Designing a nanobody against a Pelagibacter anti-sigma factor antagonist

The target was an anti-sigma factor antagonist from Pelagibacter, possibly a single domain of it.

Target sequence: MSYPEKTENDVLIITANGEIDLENSGGLREQIASALDANTAVSIIMSDVAYIDSSGVAALIESKQRAGEGGKEFKIIKPSEAVLSVIKLAKLDSFFDIEN

Starting nanobody, numbered sequentially along the chain: QVQLQESGGGLVQPGGSLRLSCAASGSTSSINIVGWYRQAPGKQRELVAAILSNGVTAYADSVKGRFTISRDNAKNTVYLQMNSLKPEDTAVYYCTALLRGAIGLYWGQGTQVTVSS

All structures and outcomes here were computed from predicted complexes, not measured.

Candidate 1 carried p.Asn32Asp/p.Arg100Phe. In CDR1, Asn32 had hydrogen-bonded to the side chain and backbone of target Ser54, while Arg100 in CDR3 grazed target Leu22 and Ser54. The pair was predicted to impair binding severely. No reliable pose emerged, but aspartate lacks asparagine's hydrogen-bond donor, a possible cause.

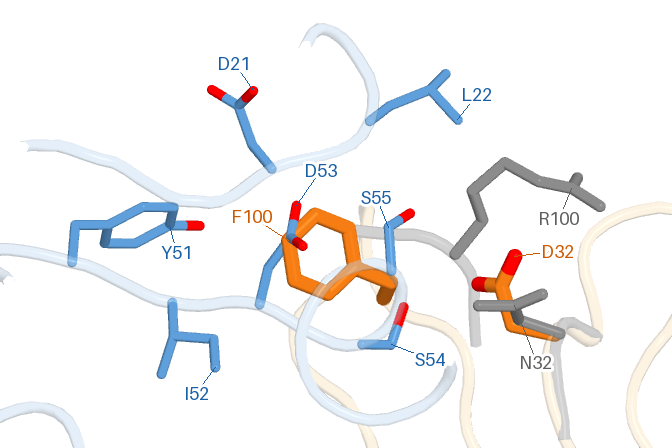
The p.Asn32Asp/p.Arg100Phe swaps overlaid on the earlier pose near target Leu22 and Ser54, with old side chains gray, new ones orange and target residues blue. Throughout, dashed lines are the polar contacts of just the one model drawn; the discussion ignores those that don't recur across predictions.

Candidate 2 made p.Ile103Val/p.Leu105Pro in CDR3, where Ile103 had packed against target Val86 and Leu89, and Leu105 against target Ala90. Computed binding went up, making this the running best. Val103 met target Tyr51, Asp53 and Val86, and Pro105 covered target Leu89 and Ala90. Binder Ile33 and Leu52 gained target Ile61, though Gly101 lost a backbone hydrogen bond. Proline may have stiffened the loop favorably.

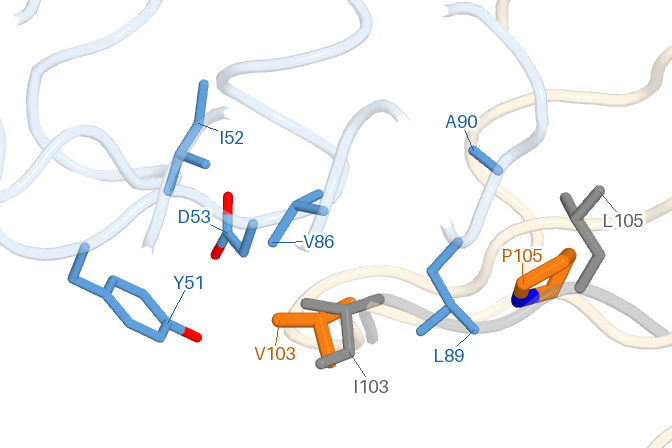
The p.Ile103Val/p.Leu105Pro swaps with target Tyr51, Asp53, Val86, Leu89 and Ala90.

Candidate 3 introduced p.Val103Thr/p.Pro105Leu, replacing the residues lying on target Tyr51, Asp53, Val86, Leu89 and Ala90. It was expected to be a much weaker binder. Thr103 kept only target Val86, Leu105 only target Ala90, and binder Ile33 left target Val57 and Ile61. Added polarity, a looser loop or both could have been responsible.

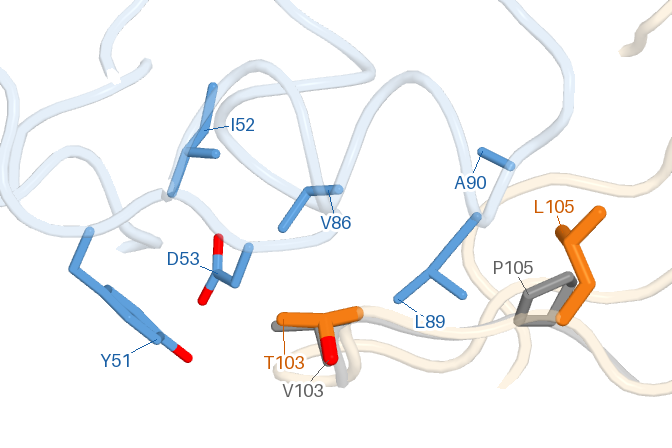
The p.Val103Thr/p.Pro105Leu swaps beside target Tyr51, Asp53, Val86, Leu89 and Ala90.

Candidate 4 combined p.Ala58Tyr/p.Gly101Leu. The binder's Ala58, in CDR2, had rested on target Gln65, and Gly101 had skimmed target Tyr51, Asp53 and Ser54. These swaps were predicted to be very harmful. The complex could not be modelled with confidence; either larger side chain may have lacked room.

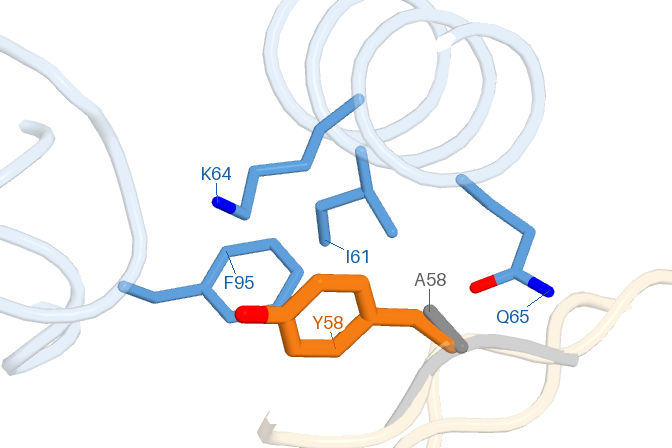
The p.Ala58Tyr swap overlaid on the earlier pose near target Ile61, Gln65 and Phe95.

Candidate 5 tested p.Asn32His/p.Leu52His. Asn32 had bonded to target Ser54, and Leu52 in CDR2 had lain against target Ala58 and Ile61. Computed binding fell sharply. The pose was uncertain, but polar rings plausibly suited neither the hydrogen-bond geometry nor the nonpolar patch.

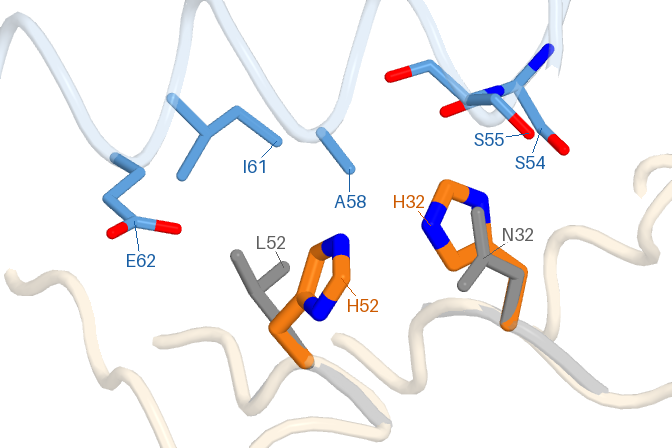
The p.Asn32His/p.Leu52His swaps overlaid on the earlier pose by target Ser54, Ala58 and Ile61.

Candidate 6 made p.Val56Leu, at a CDR2 position that leaned on target Glu62. The swap was predicted to weaken binding. Leucine kept that contact and added target Gln65, so the contacts did not explain the loss.

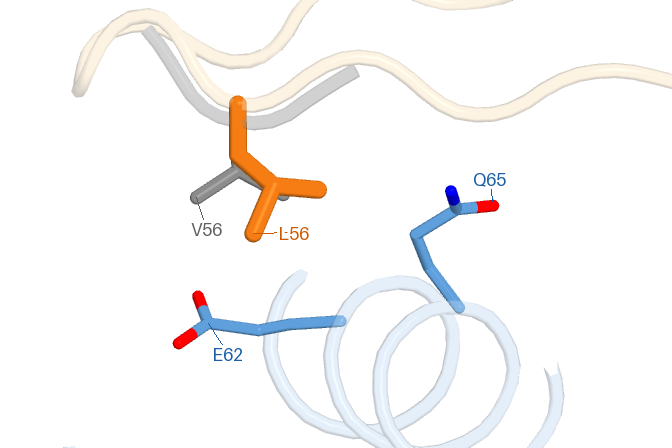
The p.Val56Leu swap with target Glu62 and Gln65.

Candidate 7 carried p.Arg100Tyr, replacing an arginine that only brushed target Ser54. It was predicted to improve binding and became the running best. Tyrosine lay lightly against target Ser54 and Ser55, and binder Leu52 lost target Ile61. The contacts offered no clear reason, though a neutral ring may suit this edge better than a flexible, charged chain.

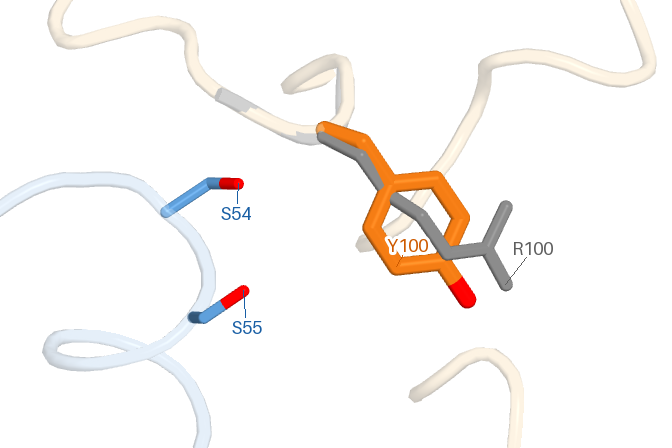
The p.Arg100Tyr swap near target Ser54 and Ser55.

Candidate 8 paired p.Ile33Leu/p.Tyr100Arg. Ile33 in CDR1 had sat on target Val57, Ala58 and Ile61, while Tyr100 grazed target Ser54 and Ser55. Computed binding dropped steeply. Leu33 scarcely reached target Ile61, Arg100 settled on target Leu22, and binder Leu98 lost target Ser54. Beyond undoing the previous gain, the pair probably suffered because leucine's different branching fitted the helix poorly.

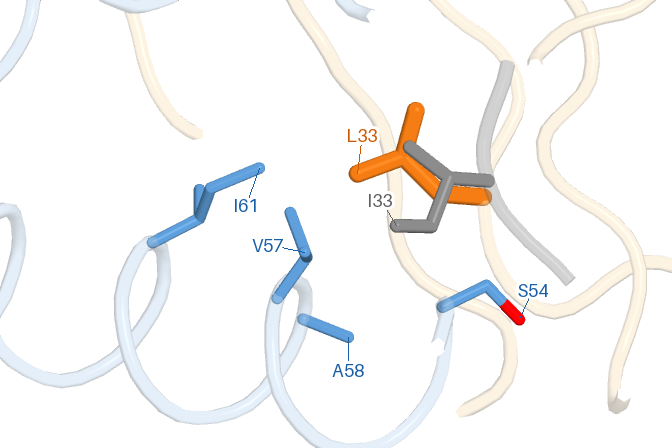
The p.Ile33Leu swap facing target Val57, Ala58 and Ile61.

Candidate 9 made p.Val103Ile, where valine had contacted target Tyr51, Asp53 and Val86. This was predicted to be harmless, without a gain, and the running best stood. Isoleucine held the same partners, suggesting that either residue served and that candidate 2 had owed more to its proline.

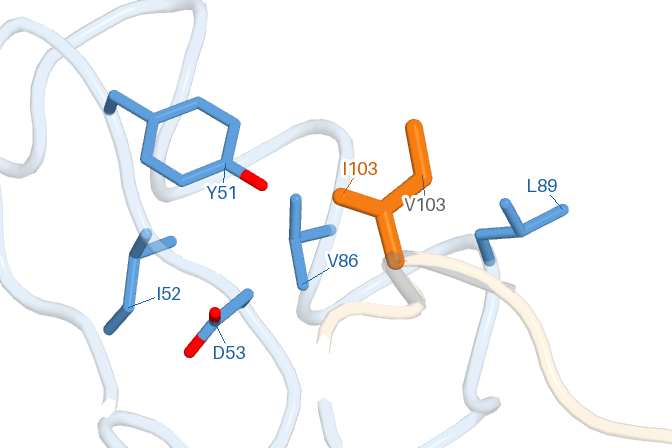
The p.Val103Ile swap among target Tyr51, Asp53 and Val86.

Candidate 10 introduced p.Asn54Lys in CDR2, where asparagine had hydrogen-bonded to target Glu62. A weaker binder was expected from this swap. Lysine formed a salt bridge with that glutamate but also approached target Arg29, whose positive charge probably offset the benefit.

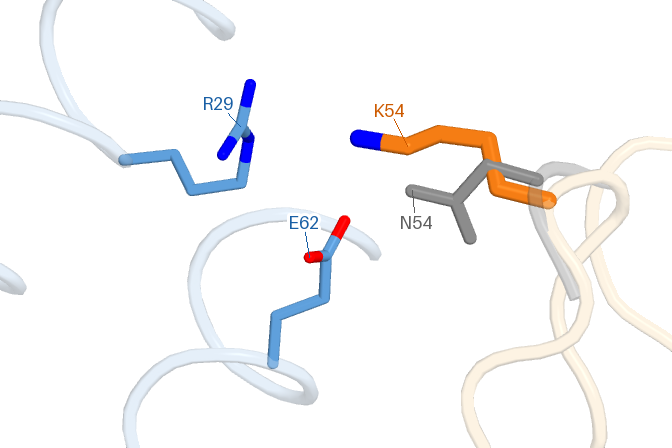
The p.Asn54Lys swap with target Arg29 and Glu62.

Candidate 11 tested p.Ala58Val, at the binder alanine resting on target Gln65. It was predicted to impair binding greatly. Valine added target Ile61, but binder Ile33 lost both that residue and target Val57. The extra bulk seemed to displace more valuable packing.

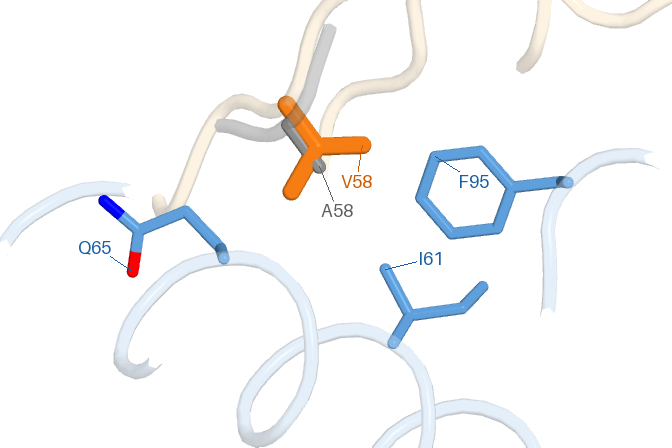
The p.Ala58Val swap beside target Ile61, Gln65 and Phe95.

Candidate 12 combined p.Asn32Asp/p.Leu99Tyr. Both old residues had hydrogen-bonded to target Ser54, Leu99 through its CDR3 backbone. Computed binding went far down. As in candidate 1, which shared Asp32, no dependable pose was found, casting suspicion on the aspartate without isolating it.

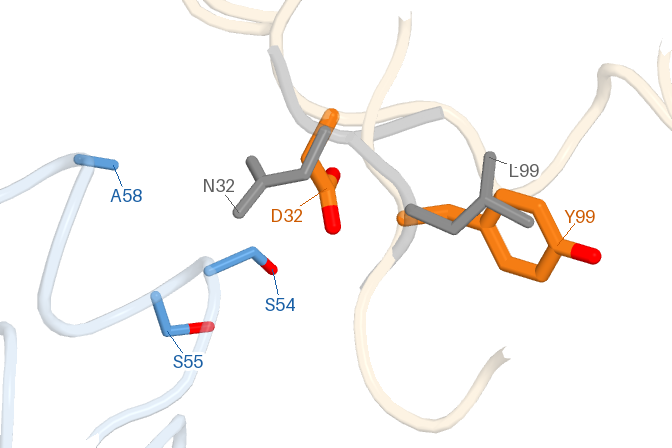
The p.Asn32Asp/p.Leu99Tyr swaps overlaid on the earlier pose near target Ser54, Ser55 and Ala58.

Candidate 13 carried p.Val56Lys/p.Tyr100Phe. Val56 had packed against target Glu62, and Tyr100 had brushed target Ser54 and Ser55. Predicted binding was essentially unchanged, and neither swap was kept. The contacts persisted, with Lys56 forming no salt bridge. Unless the effects cancelled, the tyrosine hydroxyl was dispensable, and Phe100 was an unlikely culprit in candidate 1.

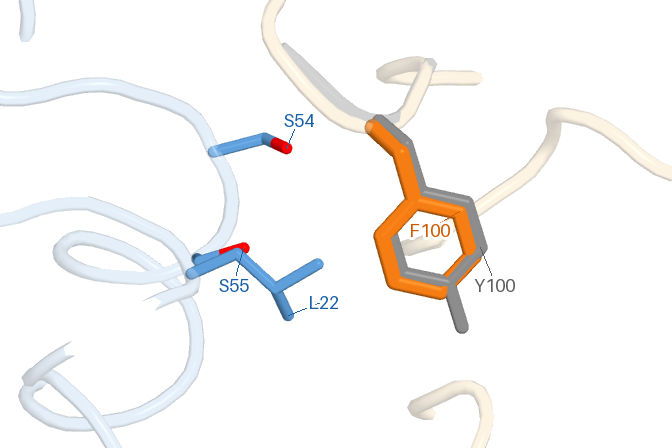
The p.Tyr100Phe swap near target Leu22, Ser54 and Ser55.

Candidate 14 made p.Leu99Phe, at a residue that bonded to target Ser54 through its backbone. The swap was predicted to be harmful. That bond survived, leaving the loss unexplained by contacts; the ring may have fitted the nanobody's own loop less well.

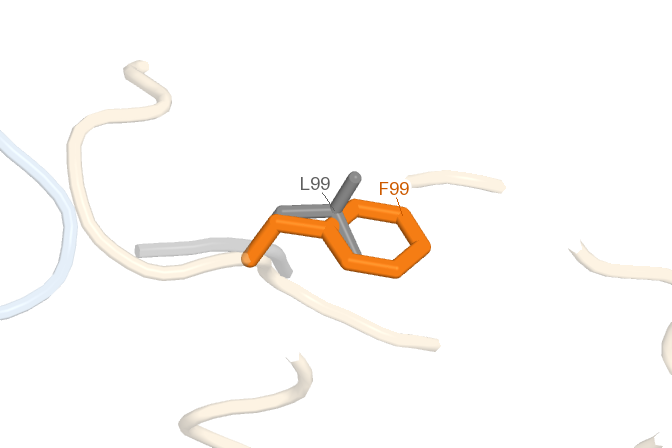
The p.Leu99Phe swap, with no target residue close enough to draw.

Candidate 15 paired p.Asn32Ser/p.Tyr59Phe. Asn32 had gripped target Ser54, while Tyr59 in CDR2 only skirted target Gln65 and Phe95. The pair was predicted to weaken binding greatly. Phe59 kept its light contacts, but Ser32 made no hydrogen bonds and binder Ile33 lost target Ile61. Serine was probably too short to reproduce asparagine's bonding.

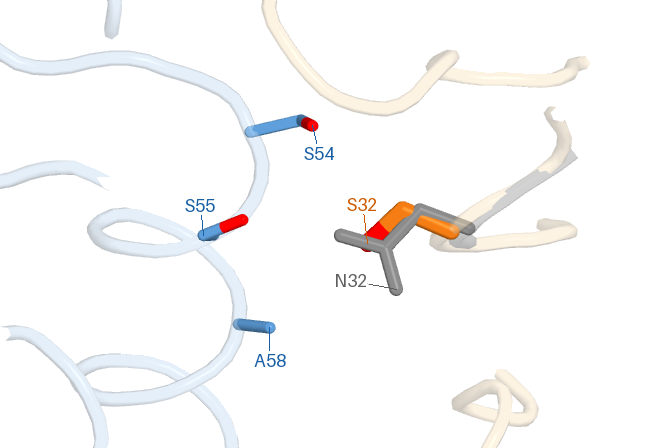
The p.Asn32Ser swap facing target Ser54, Ser55 and Ala58.

Candidate 16 introduced p.Leu98Phe/p.Gly104Val in CDR3. Leu98 had packed against target Ser54 and Val57, and Gly104 had grazed target Leu89. Predicted to strengthen binding, this became the running best. Both new residues kept those partners, while binder Pro105 lost target Leu89. The ring may have filled its space better, or valine may have steadied the loop, but the contacts did not settle which.

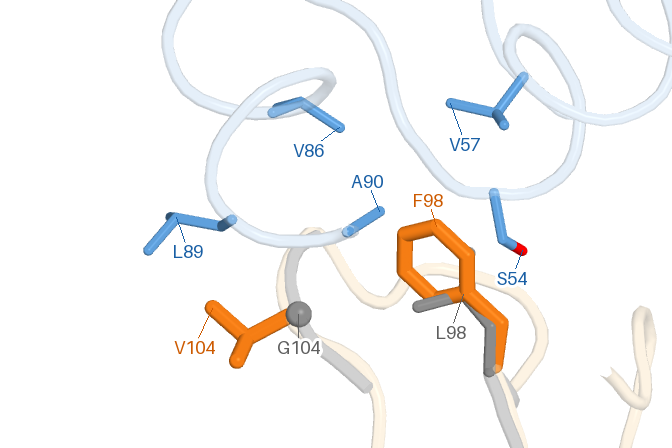
The p.Leu98Phe/p.Gly104Val swaps with target Ser54, Val57 and Leu89.

Candidate 17 tested p.Asn32Ser/p.Leu52Asp, replacing the asparagine bonded to target Ser54 and the leucine lying on target Ala58. It was expected to be a far weaker binder. Ser32 bonded to target Ser54 but missed its backbone. Asp52 sat near target Glu62, and binder Asn54 lost its bond to that glutamate. Charge repulsion probably contributed, as did packing lost by binder Ile33.

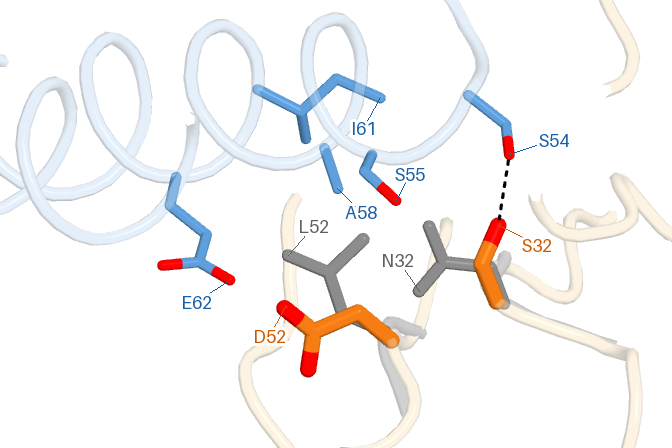
The p.Asn32Ser/p.Leu52Asp swaps near target Ser54, Ala58 and Glu62.

Candidate 18 made p.Thr57Ala in CDR2, where threonine had only just reached target Gln65. Computed binding stayed about level, and the swap was not kept. Alanine was equally peripheral, suggesting this side chain contributed little.

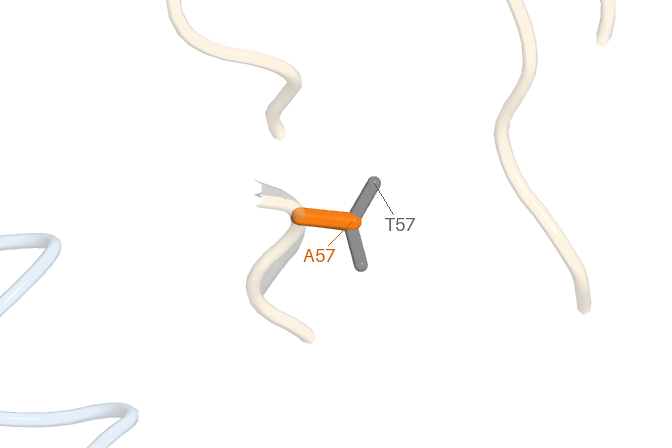
The p.Thr57Ala swap, with no target residue near enough to show.

The overall best was candidate 16, carrying p.Leu98Phe/p.Arg100Tyr/p.Ile103Val/p.Gly104Val/p.Leu105Pro, all in CDR3. It had a confidently modelled interface and was predicted to bind far better than the start.

Final sequence: QVQLQESGGGLVQPGGSLRLSCAASGSTSSINIVGWYRQAPGKQRELVAAILSNGVTAYADSVKGRFTISRDNAKNTVYLQMNSLKPEDTAVYYCTAFLYGAVVPYWGQGTQVTVSS

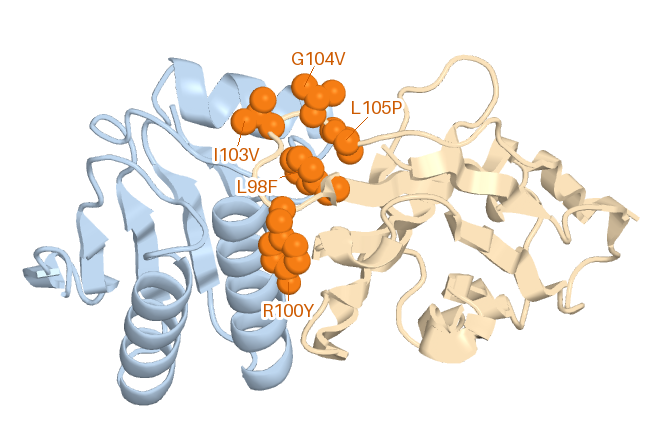
The final complex, with the target pale blue, the binder pale orange and side chains that differ from the start as orange spheres.

The predictions favored a binder anchored on target Ser54 through the Asn32 side chain and the backbones of Leu99 and Ala102. Every candidate that replaced Asn32 fared much worse, although each carried a second swap. Along the same target helix, they favored Ile33 on target Val57, Ala58 and Ile61, a nonpolar Leu52 beside it, and a neutral Asn54 bonding to target Glu62.

In CDR3, the preferred arrangement was Phe98 against target Val57, Leu99, an aromatic residue at 100, valine or isoleucine at 103 against target Tyr51 and Val86, and Val104 followed by Pro105 over target Ala90. Framework residues Tyr37, Leu47 and Trp107, never varied, completed the interface on target Ala90, Lys91, Leu92 and Phe95.

The predictions argued against enlarging binder Ala58, placing leucine at binder position 56, and bringing positive charge near target Arg29 or negative charge near target Glu62. An added contact was a poor bargain when it came at the expense of Ile33's packing.